# Side-chain swaps in a nanobody against a thioredoxin

The site on this thioredoxin from Ruminiclostridium sufflavum poses a mixed chemical problem. Formed largely by loops and a helix, it sets aliphatic side chains among small polar groups, exposed backbone and a glutamate. A binder must cover the hydrocarbon without stranding the polar atoms that it takes away from water.

Target sequence: MPVRITENNFKQEILQSRIPVLVEFFTDGCVTCKKFSPLLAEIEEEFKGRVRVYKINANINEKLVAEYTILSAPSLLFFSSGKEIERKTGIYAKEQIAETLNKILEESK

Starting nanobody (VHH): QVQLVESGGGLVQPGRSLRLSCAASGYTGIIIYMAWYRQAPGKQRELVASIWVSGRTYYADSVKGRFTISRDNGKNTVYLQMNSLKPEDTAVYYCNVLLGQYWGQGTQVTVSS

This is the structural model for those sequences.
């Protein structure tokens, strides 16, 4: 299960990560976010050791929501070398997310 | 593609009430930040009220106690209940869903005796 992070550890866990990071912004009571939860857990296991997978609760992290201009939940942000390099909003299949992560891993070599 | 449709404007006498609605479409999930702005003739657009998905709200001083913002997260709809309307509230009211980036077409509110 992806660990939840906040404004307090965002810099350390995401911006200073030496491997790519996938972050989901979610909200309480979000049906679509609940559907993503098992997909993200599967992705975290598949990419264990190569990509970090985190979740951020938008209800309590408004500064990050504003800084990254998060329109809606769920939103997936892809970080490499401390920079957001891609984002996906709405519904995506596990395979589409994994494809993006594999591309990022290949390009970060 | 996000689309915003405002409704509920009109011509009313001072002291009366109006309820504005803005429906957002073109997304699945829950929109995190929704706001109402207004623009009177010859003036800059100003923030009237905003609401976060958490329920936290902000109001401009000129409308505090008279206006109430609310939202229906299941419909991605934001409302503005405008009570005790004054001529100074006359403006085009705009819906916004991303801190100034996406705007609706606006709905005219005219308060006049």
């Amino acid at each position: 299960m992806p660990v939840r992070i906040t404004e307090n550890n965002f810099k350390q866990e995401i911006l200073q990560s030496r491997i790519p990071v996938l972050v989901e912004f979610f909200t309480d009571g979000c049906v679509t976010c609940k559907k993503f939860s098992p997909l993200l857990a599967e992705i975290e296991e598949e990419f264990k050791g190569r990509v970090r997978v985190y979740k951020i609760n938008a209800n309590i992290n408004e500064k990050l929501v504003a800084e990254y201009t998060i329109l809606s939940a769920p939103s997936l942000l892809f970080f490499s070398s401390g920079k957001e390099i891609e984002r996906k909003t709405g519904i995506y299949a596990k395979e589409q997310i994994a494809e993006t992560l594999n591309k990022i891993l290949e390009e970060s070599k | 593609q996000v689309q915003l449709v405002e409704s509920g404007g009109g011509l009313v006498q001072p002291g009366r009430s109006l309820r504005l609605s803005c429906a957002a479409s073109g997304y699945t999930g829950i929109i995190i930040y929704m706001a109402w702005y207004r623009q009177a003739p010859g003036k800059q657009r100003e923030l009237v009220a905003s609401i976060w998905v958490s329920g936290r709200t902000y109001y401009a001083d000129s409308v505090k106690g008279r206006f109430t913002i609310s939202r229906d997260n299941g419909k991605n709809t934001v409302y503005l209940q405008m009570n005790s309307l004054k001529p100074e509230d006359t403006a085009v009211y705009y819906c916004n869903v991303l801190l100034g980036q996406y705007w609706g077409q606006g709905t005219q509110v005219t308060v006049s005796s």

Residues are numbered sequentially along each chain, not by an antibody scheme. All structures and binding effects described here are predicted by computation, not measured. Each trial alters the incumbent, the best design so far, and is compared with it.

At the outset, the binder's CDR1 forms backbone hydrogen bonds to target Leu71 and Ala73. CDR2 lies against target Thr27, Asn59, Glu62 and Val65, while CDR3 reaches target Thr69 and Leu71.

## Trial 1

With threonine in place of Tyr27 in the binder's CDR1, the design ranks far better and becomes the incumbent. The tyrosine rests on target Leu71, whereas threonine hydrogen-bonds to target Ser72, and the binder's framework Val2 now meets Leu71. Removing the bulky ring may let the binder settle more closely.

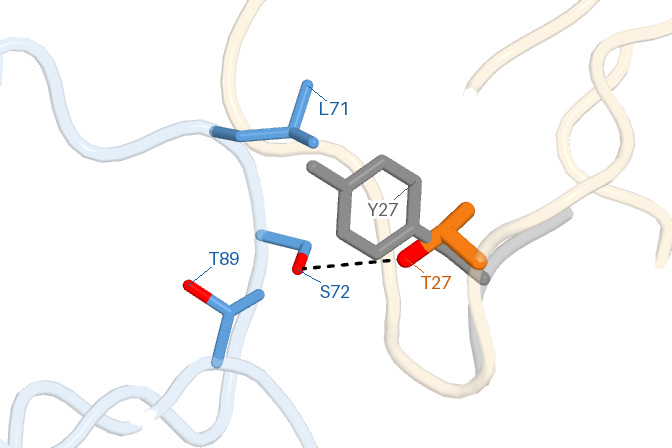
Threonine in place of binder Tyr27 near target Leu71, Ser72 and Thr89, with the old side chain gray, the new one orange and target residues blue. Each close-up shows one of several predicted models, with close polar atoms joined by dashes; some don't hold up in repeat predictions, and the text doesn't count them.

## Trial 2

Isoleucine in place of Thr28 and tryptophan in place of Val97 are together predicted to be very damaging, and are discarded. Binder position 28 loses its faint contact with target Gly90 and Ile91. Tryptophan keeps valine's contact with target Leu71 and hydrogen-bonds to its backbone. However, binder Val2 and Ile31 leave Leu71, and binder Thr27 loses its hydrogen bond. Crowding is plausible, but neither swap is isolated.

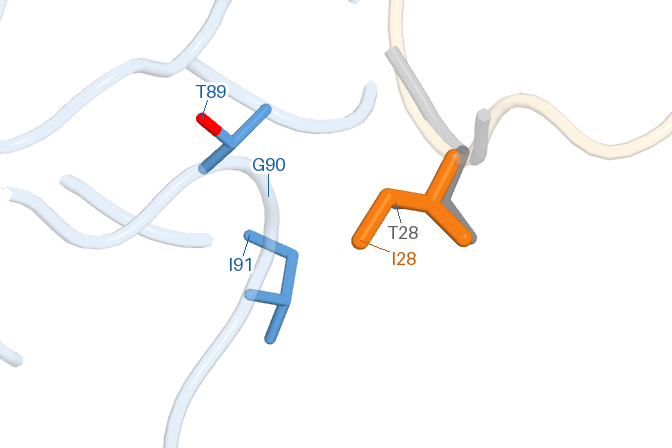
Isoleucine in place of binder Thr28, with target Thr89, Gly90 and Ile91.

## Trial 3

Phenylalanine in place of Gly29, with phenylalanine in place of Trp52, ranks far worse, so the incumbent stands. Where binder Gly29 grazes target Ser72 and Ala73, the new ring lies on Ser72. Position 52 keeps target Glu62 and Val65, and binder Tyr33 gains Val65. The Val2, Thr27 and Ile31 contacts of the binder disappear again, suggesting a disturbed CDR1.

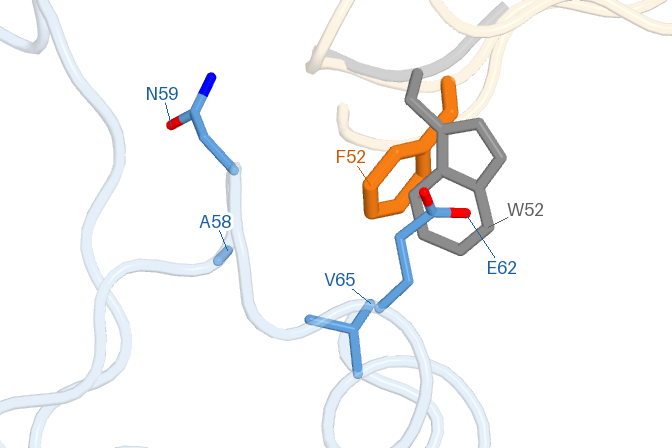
Phenylalanine in place of binder Trp52, with target Ala58, Asn59, Glu62 and Val65.

## Trial 4

Leucine in place of Ile32 is superior by the score and is carried forward. This CDR1 residue stops packing against target Leu71 but keeps its backbone hydrogen bond there, along with contacts to target Ala58, Val65, Ile70 and Ser72. Binder Ile30 also gains target Thr27. Leucine branches farther from the backbone, which may suit this largely nonpolar patch.

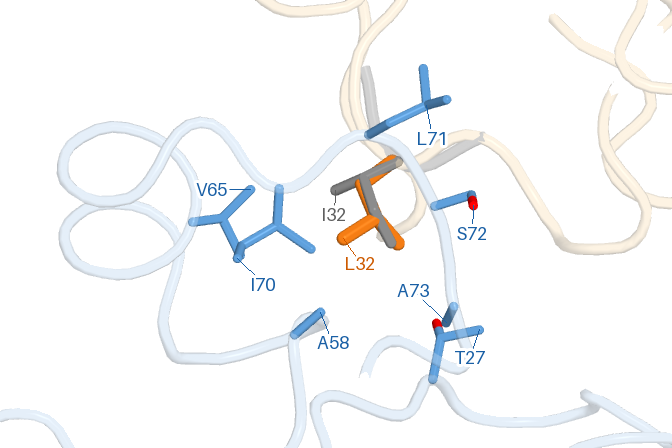
Leucine in place of binder Ile32, among target Ala58, Val65, Ile70, Leu71 and Ser72.

## Trial 5

Phenylalanine in place of Trp52, on its own, ranks about level and is not adopted. The smaller ring adds target Ala58 and Asn59 to tryptophan's contacts with Glu62 and Val65, so either aromatic appears to serve. This points toward the Gly29 swap as the liability in trial 3, although the incumbent has since changed.

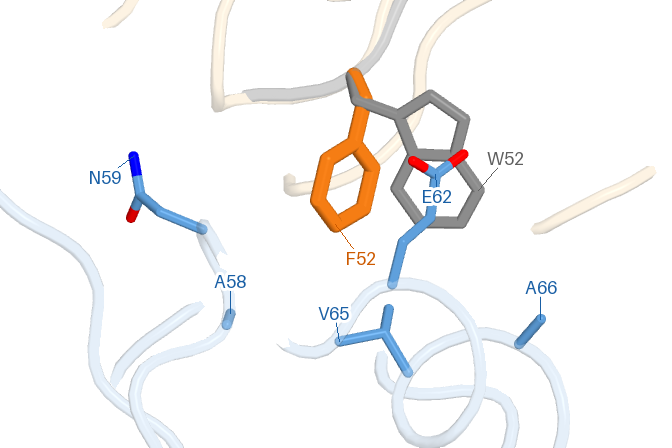
Phenylalanine in place of binder Trp52, beside target Ala58, Asn59, Glu62, Val65 and Ala66.

## Trial 6

Combining phenylalanine in place of Trp52 with tyrosine in place of Leu99 is predicted to be advantageous, and both enter the incumbent. Binder Phe52 makes the same contacts as in trial 5. In CDR3, leucine touches only target Ala66, while tyrosine covers Val65 too. Since Phe52 alone is neutral, the gain probably comes from tyrosine's wider reach over the helix, perhaps in concert with Phe52.

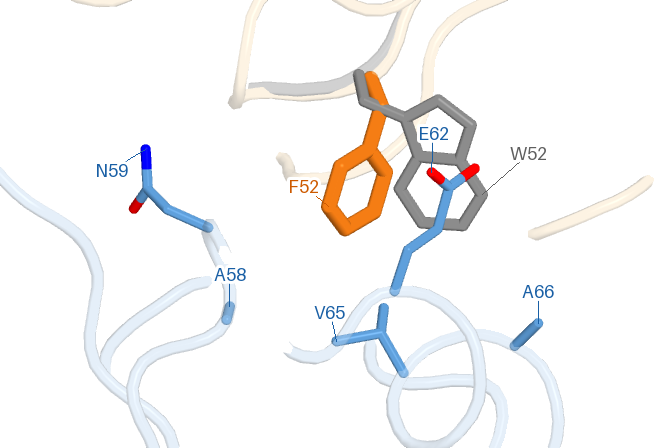
Phenylalanine in place of binder Trp52, shown against target Ala58, Asn59, Glu62, Val65 and Ala66.

## Trial 7

Alanine in place of Gln101 is predicted to be tolerated, with no clear change, and the incumbent keeps glutamine. That CDR3 side chain only brushes target Thr69, and alanine makes no lasting contact. The position seems to contribute little.

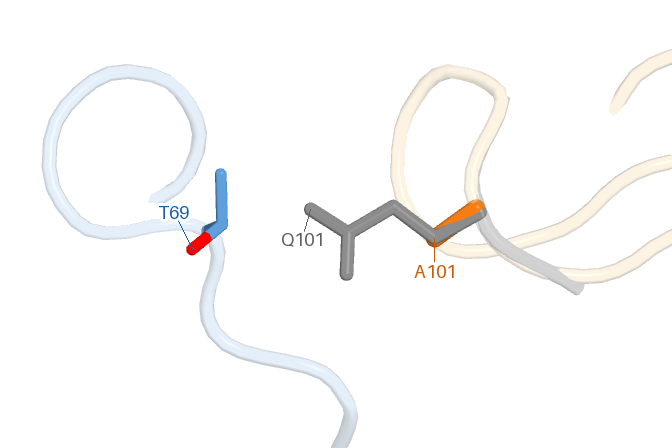
Alanine in place of binder Gln101, near target Thr69.

## Trial 8

A design with isoleucine in place of Leu32 and serine in place of Phe52 is far inferior by the score and is dropped. Isoleucine trades target Val65 for Leu71 and Ala73, while serine reduces the ring's broad contact to a faint one with target Asn59. Binder Val53 and Ser54 shift from Asn59 to target Gly29 and Asp28, respectively, and binder Ile30 loses target Thr27. Binder Thr27 regains its hydrogen bond to target Ser72, which had lapsed, but this does not compensate. Either swap could be responsible.

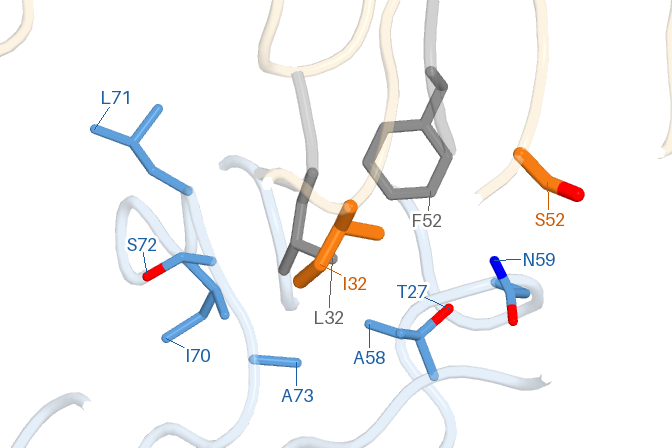
Isoleucine in place of binder Leu32 and serine in place of Phe52, with target Ala58, Asn59, Ile70, Leu71 and Ala73.

## Trial 9

Asparagine in place of Ile30 ranks worse and is rejected. The binder's backbone hydrogen bond to target Ala73 survives, but packing on target Thr27 and Cys30 gives way to a hydrogen bond with Thr27. That bond probably fails to repay the lost nonpolar contact and the cost of taking an amide out of water.

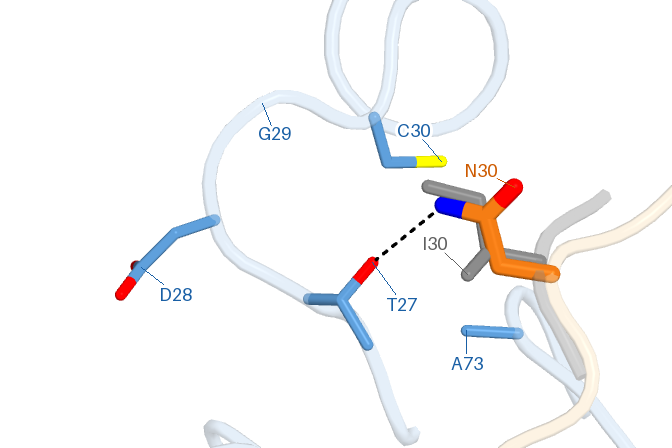
Asparagine in place of binder Ile30, with target Thr27, Cys30 and Ala73.

## Trial 10

Tyrosine in place of Val97 is inferior by the score, leaving the incumbent unchanged. The ring presses on target Leu71, which valine now scarcely reaches. Binder Leu32 also gains Leu71, and binder Thr28 engages target Thr32 and Ile91. Meanwhile, binder Val2, Val53 and Ser54 lose target Leu71, Thr27 and Asn59, respectively. As may happen with tryptophan in trial 2, the added bulk seems to shift the binder.

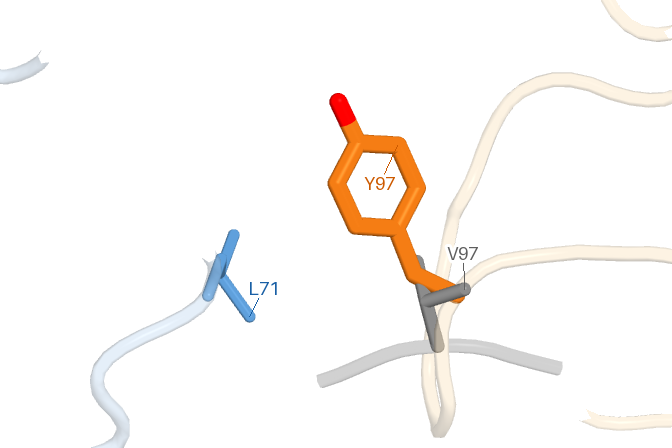
Tyrosine in place of binder Val97, next to target Leu71.

## Trial 11

Aspartate in place of Gly29 is predicted to be very damaging and is not kept. It contacts target Ala73 more fully, binder Leu32 gains target Leu71, and binder Tyr33 hydrogen-bonds to target Glu62. Yet binder Val2, Ile30 and Leu98 lose target Leu71, Thr27 and Thr69, respectively. Taken with trial 3, this suggests that the loop needs glycine's small size or backbone freedom.

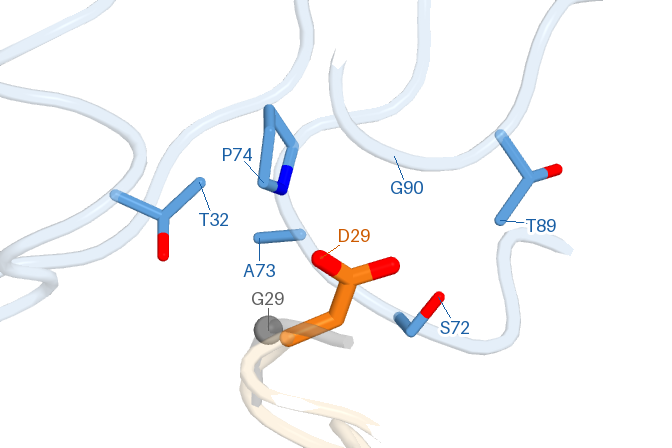
Aspartate in place of binder Gly29, with target Thr32, Ser72, Ala73 and Pro74.

## Trial 12

With histidine in place of Phe52, the design ranks far worse and is set aside. Phenylalanine spans target Ala58, Asn59, Glu62 and Val65, but histidine only skims Glu62. Binder Ile30, Val53 and Tyr99 also lose contacts. A smaller, more polar ring appears unable to cover this patch.

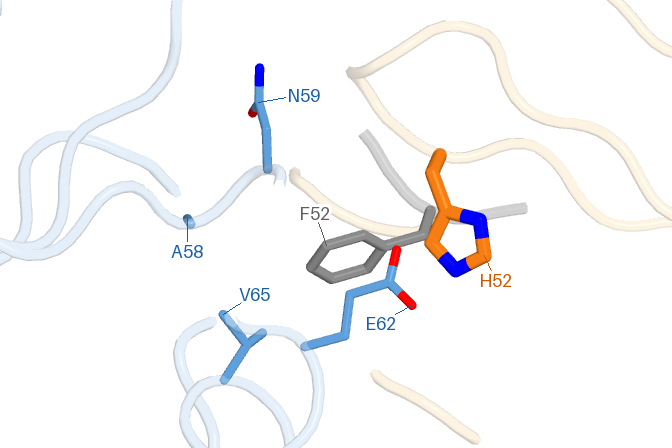
Histidine in place of binder Phe52, with target Ala58, Asn59, Glu62 and Val65.

## Trial 13

Serine in place of Ile30 plus serine in place of Phe52 is far inferior by the score, and the incumbent remains. No reliable pose emerges, so new contacts cannot be assigned. The swaps remove the hydrocarbon that covers target Thr27, Cys30, Ala58 and Val65, which may explain the result, though their shares are unknown.

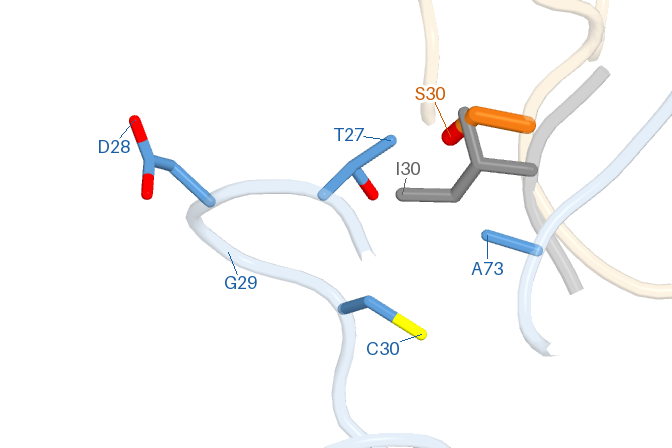
Serine in place of binder Ile30, with target Thr27, Cys30 and Ala73.

## Trial 14

Phenylalanine in place of Ile30 is predicted to be damaging, so isoleucine stays. The ring preserves contact with target Thr27 and Cys30, and the backbone bond to target Ala73 holds. Local contacts therefore do not explain the decline. Binder Val53 loses target Thr27 and binder Leu98 loses target Ile70, hinting that the larger group displaces the binder.

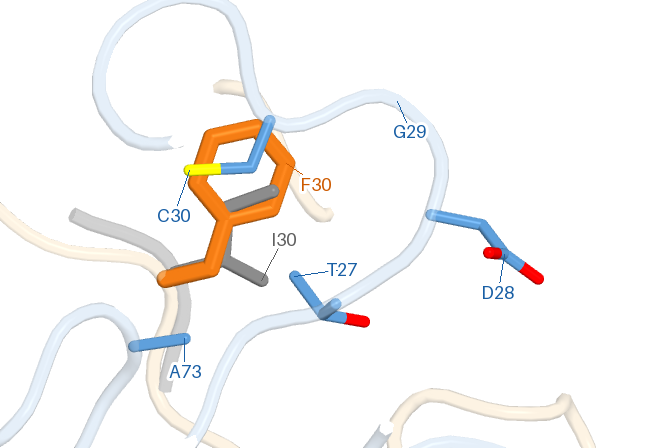
Phenylalanine in place of binder Ile30, beside target Thr27, Cys30 and Ala73.

## Trial 15

The pairing of serine in place of Leu32 with methionine in place of Phe52 ranks far worse and is discarded. Its placement is too uncertain to read contacts from. Both original binder residues cover target Ala58 and Val65, so changing them together may leave that surface poorly matched. Neither can be blamed individually.

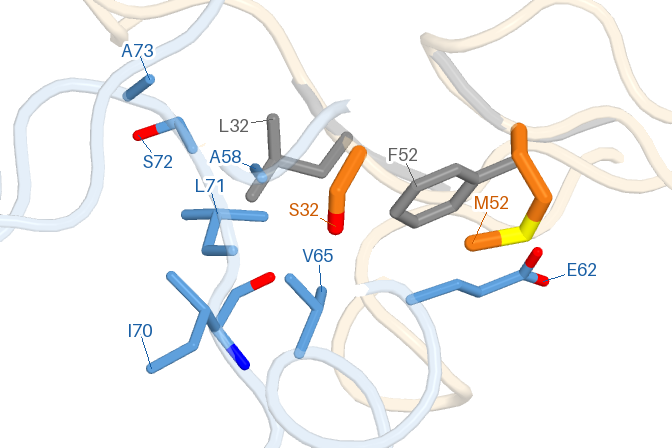
Serine in place of binder Leu32 and methionine in place of Phe52, laid onto the earlier design's pose near target Ala58, Glu62, Val65 and Ile70.

## Trial 16

Isoleucine in place of Leu32, now alone, is far inferior by the score, and leucine is retained. Isoleucine keeps the backbone bond to target Leu71 and packs against that residue, but loses target Ala58. Binder Ile30 leaves target Thr27, while binder Thr28 gains a backbone hydrogen bond with target Ser72. As in trial 4, shape seems to distinguish these isomers, and this swap could by itself account for trial 8.

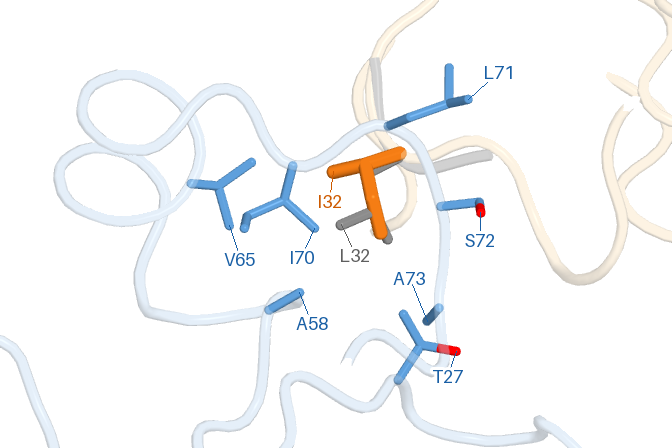
Isoleucine in place of binder Leu32, with target Ala58, Val65, Ile70, Leu71 and Ser72.

## Trial 17

Leucine in place of Phe52 ranks far worse and is not adopted. None of the ring's contacts persists. Binder Leu32 gains target Leu71, but binder Val53, Leu98 and Tyr99 lose target Asn59, Ile70 and Val65, respectively. Hydrophobicity alone seems insufficient here without a broad, flat ring.

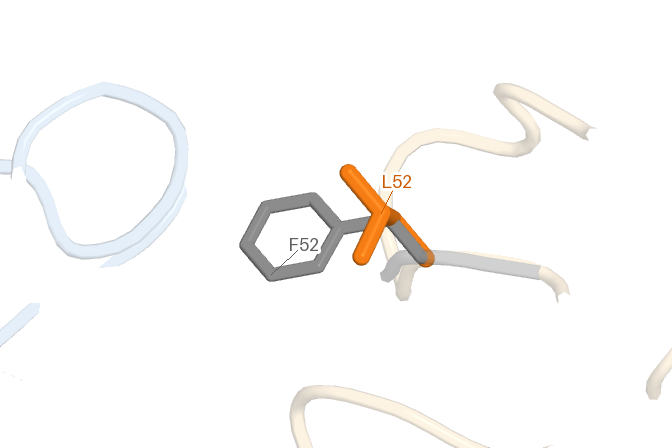
Leucine in place of binder Phe52, with the old binder laid onto the new pose and no target residue near enough to draw.

## The final design and what the target favors

The best design overall comes from trial 6 and carries Thr27, Leu32, Phe52 and Tyr99. It ranks far better than the start, and its interface is predicted with confidence.

Final nanobody: QVQLVESGGGLVQPGRSLRLSCAASGTTGIILYMAWYRQAPGKQRELVASIFVSGRTYYADSVKGRFTISRDNGKNTVYLQMNSLKPEDTAVYYCNVLYGQYWGQGTQVTVSS

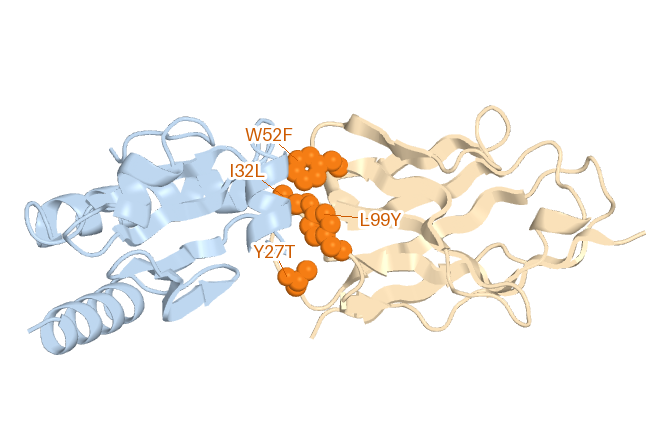
The whole final complex, with the target pale blue, the binder pale orange and side chains that differ from the start as orange spheres.

The predictions favor a CDR1 that hydrogen-bonds through its backbone to target Leu71 and Ala73, with binder Ile30 on target Thr27 and Cys30, and binder Leu32 on target Ala58, Val65 and Ile70. They prefer threonine to tyrosine at binder position 27, although its hydrogen bond is absent from the final model.

Over the target helix, they favor a large, mostly nonpolar aromatic at binder position 52 and tyrosine at 99. Binder Arg56 forms a salt bridge with target Glu62, and binder Leu98 covers target Thr69, Ile70 and Leu71, but neither is tested by a swap.

The predictions argue against replacing binder Gly29, and against asparagine or phenylalanine at 30, isoleucine at 32, histidine or leucine at 52, and bulky rings at 97. They favor close-fitting nonpolar side chains over added contacts that unsettle the rest of the interface.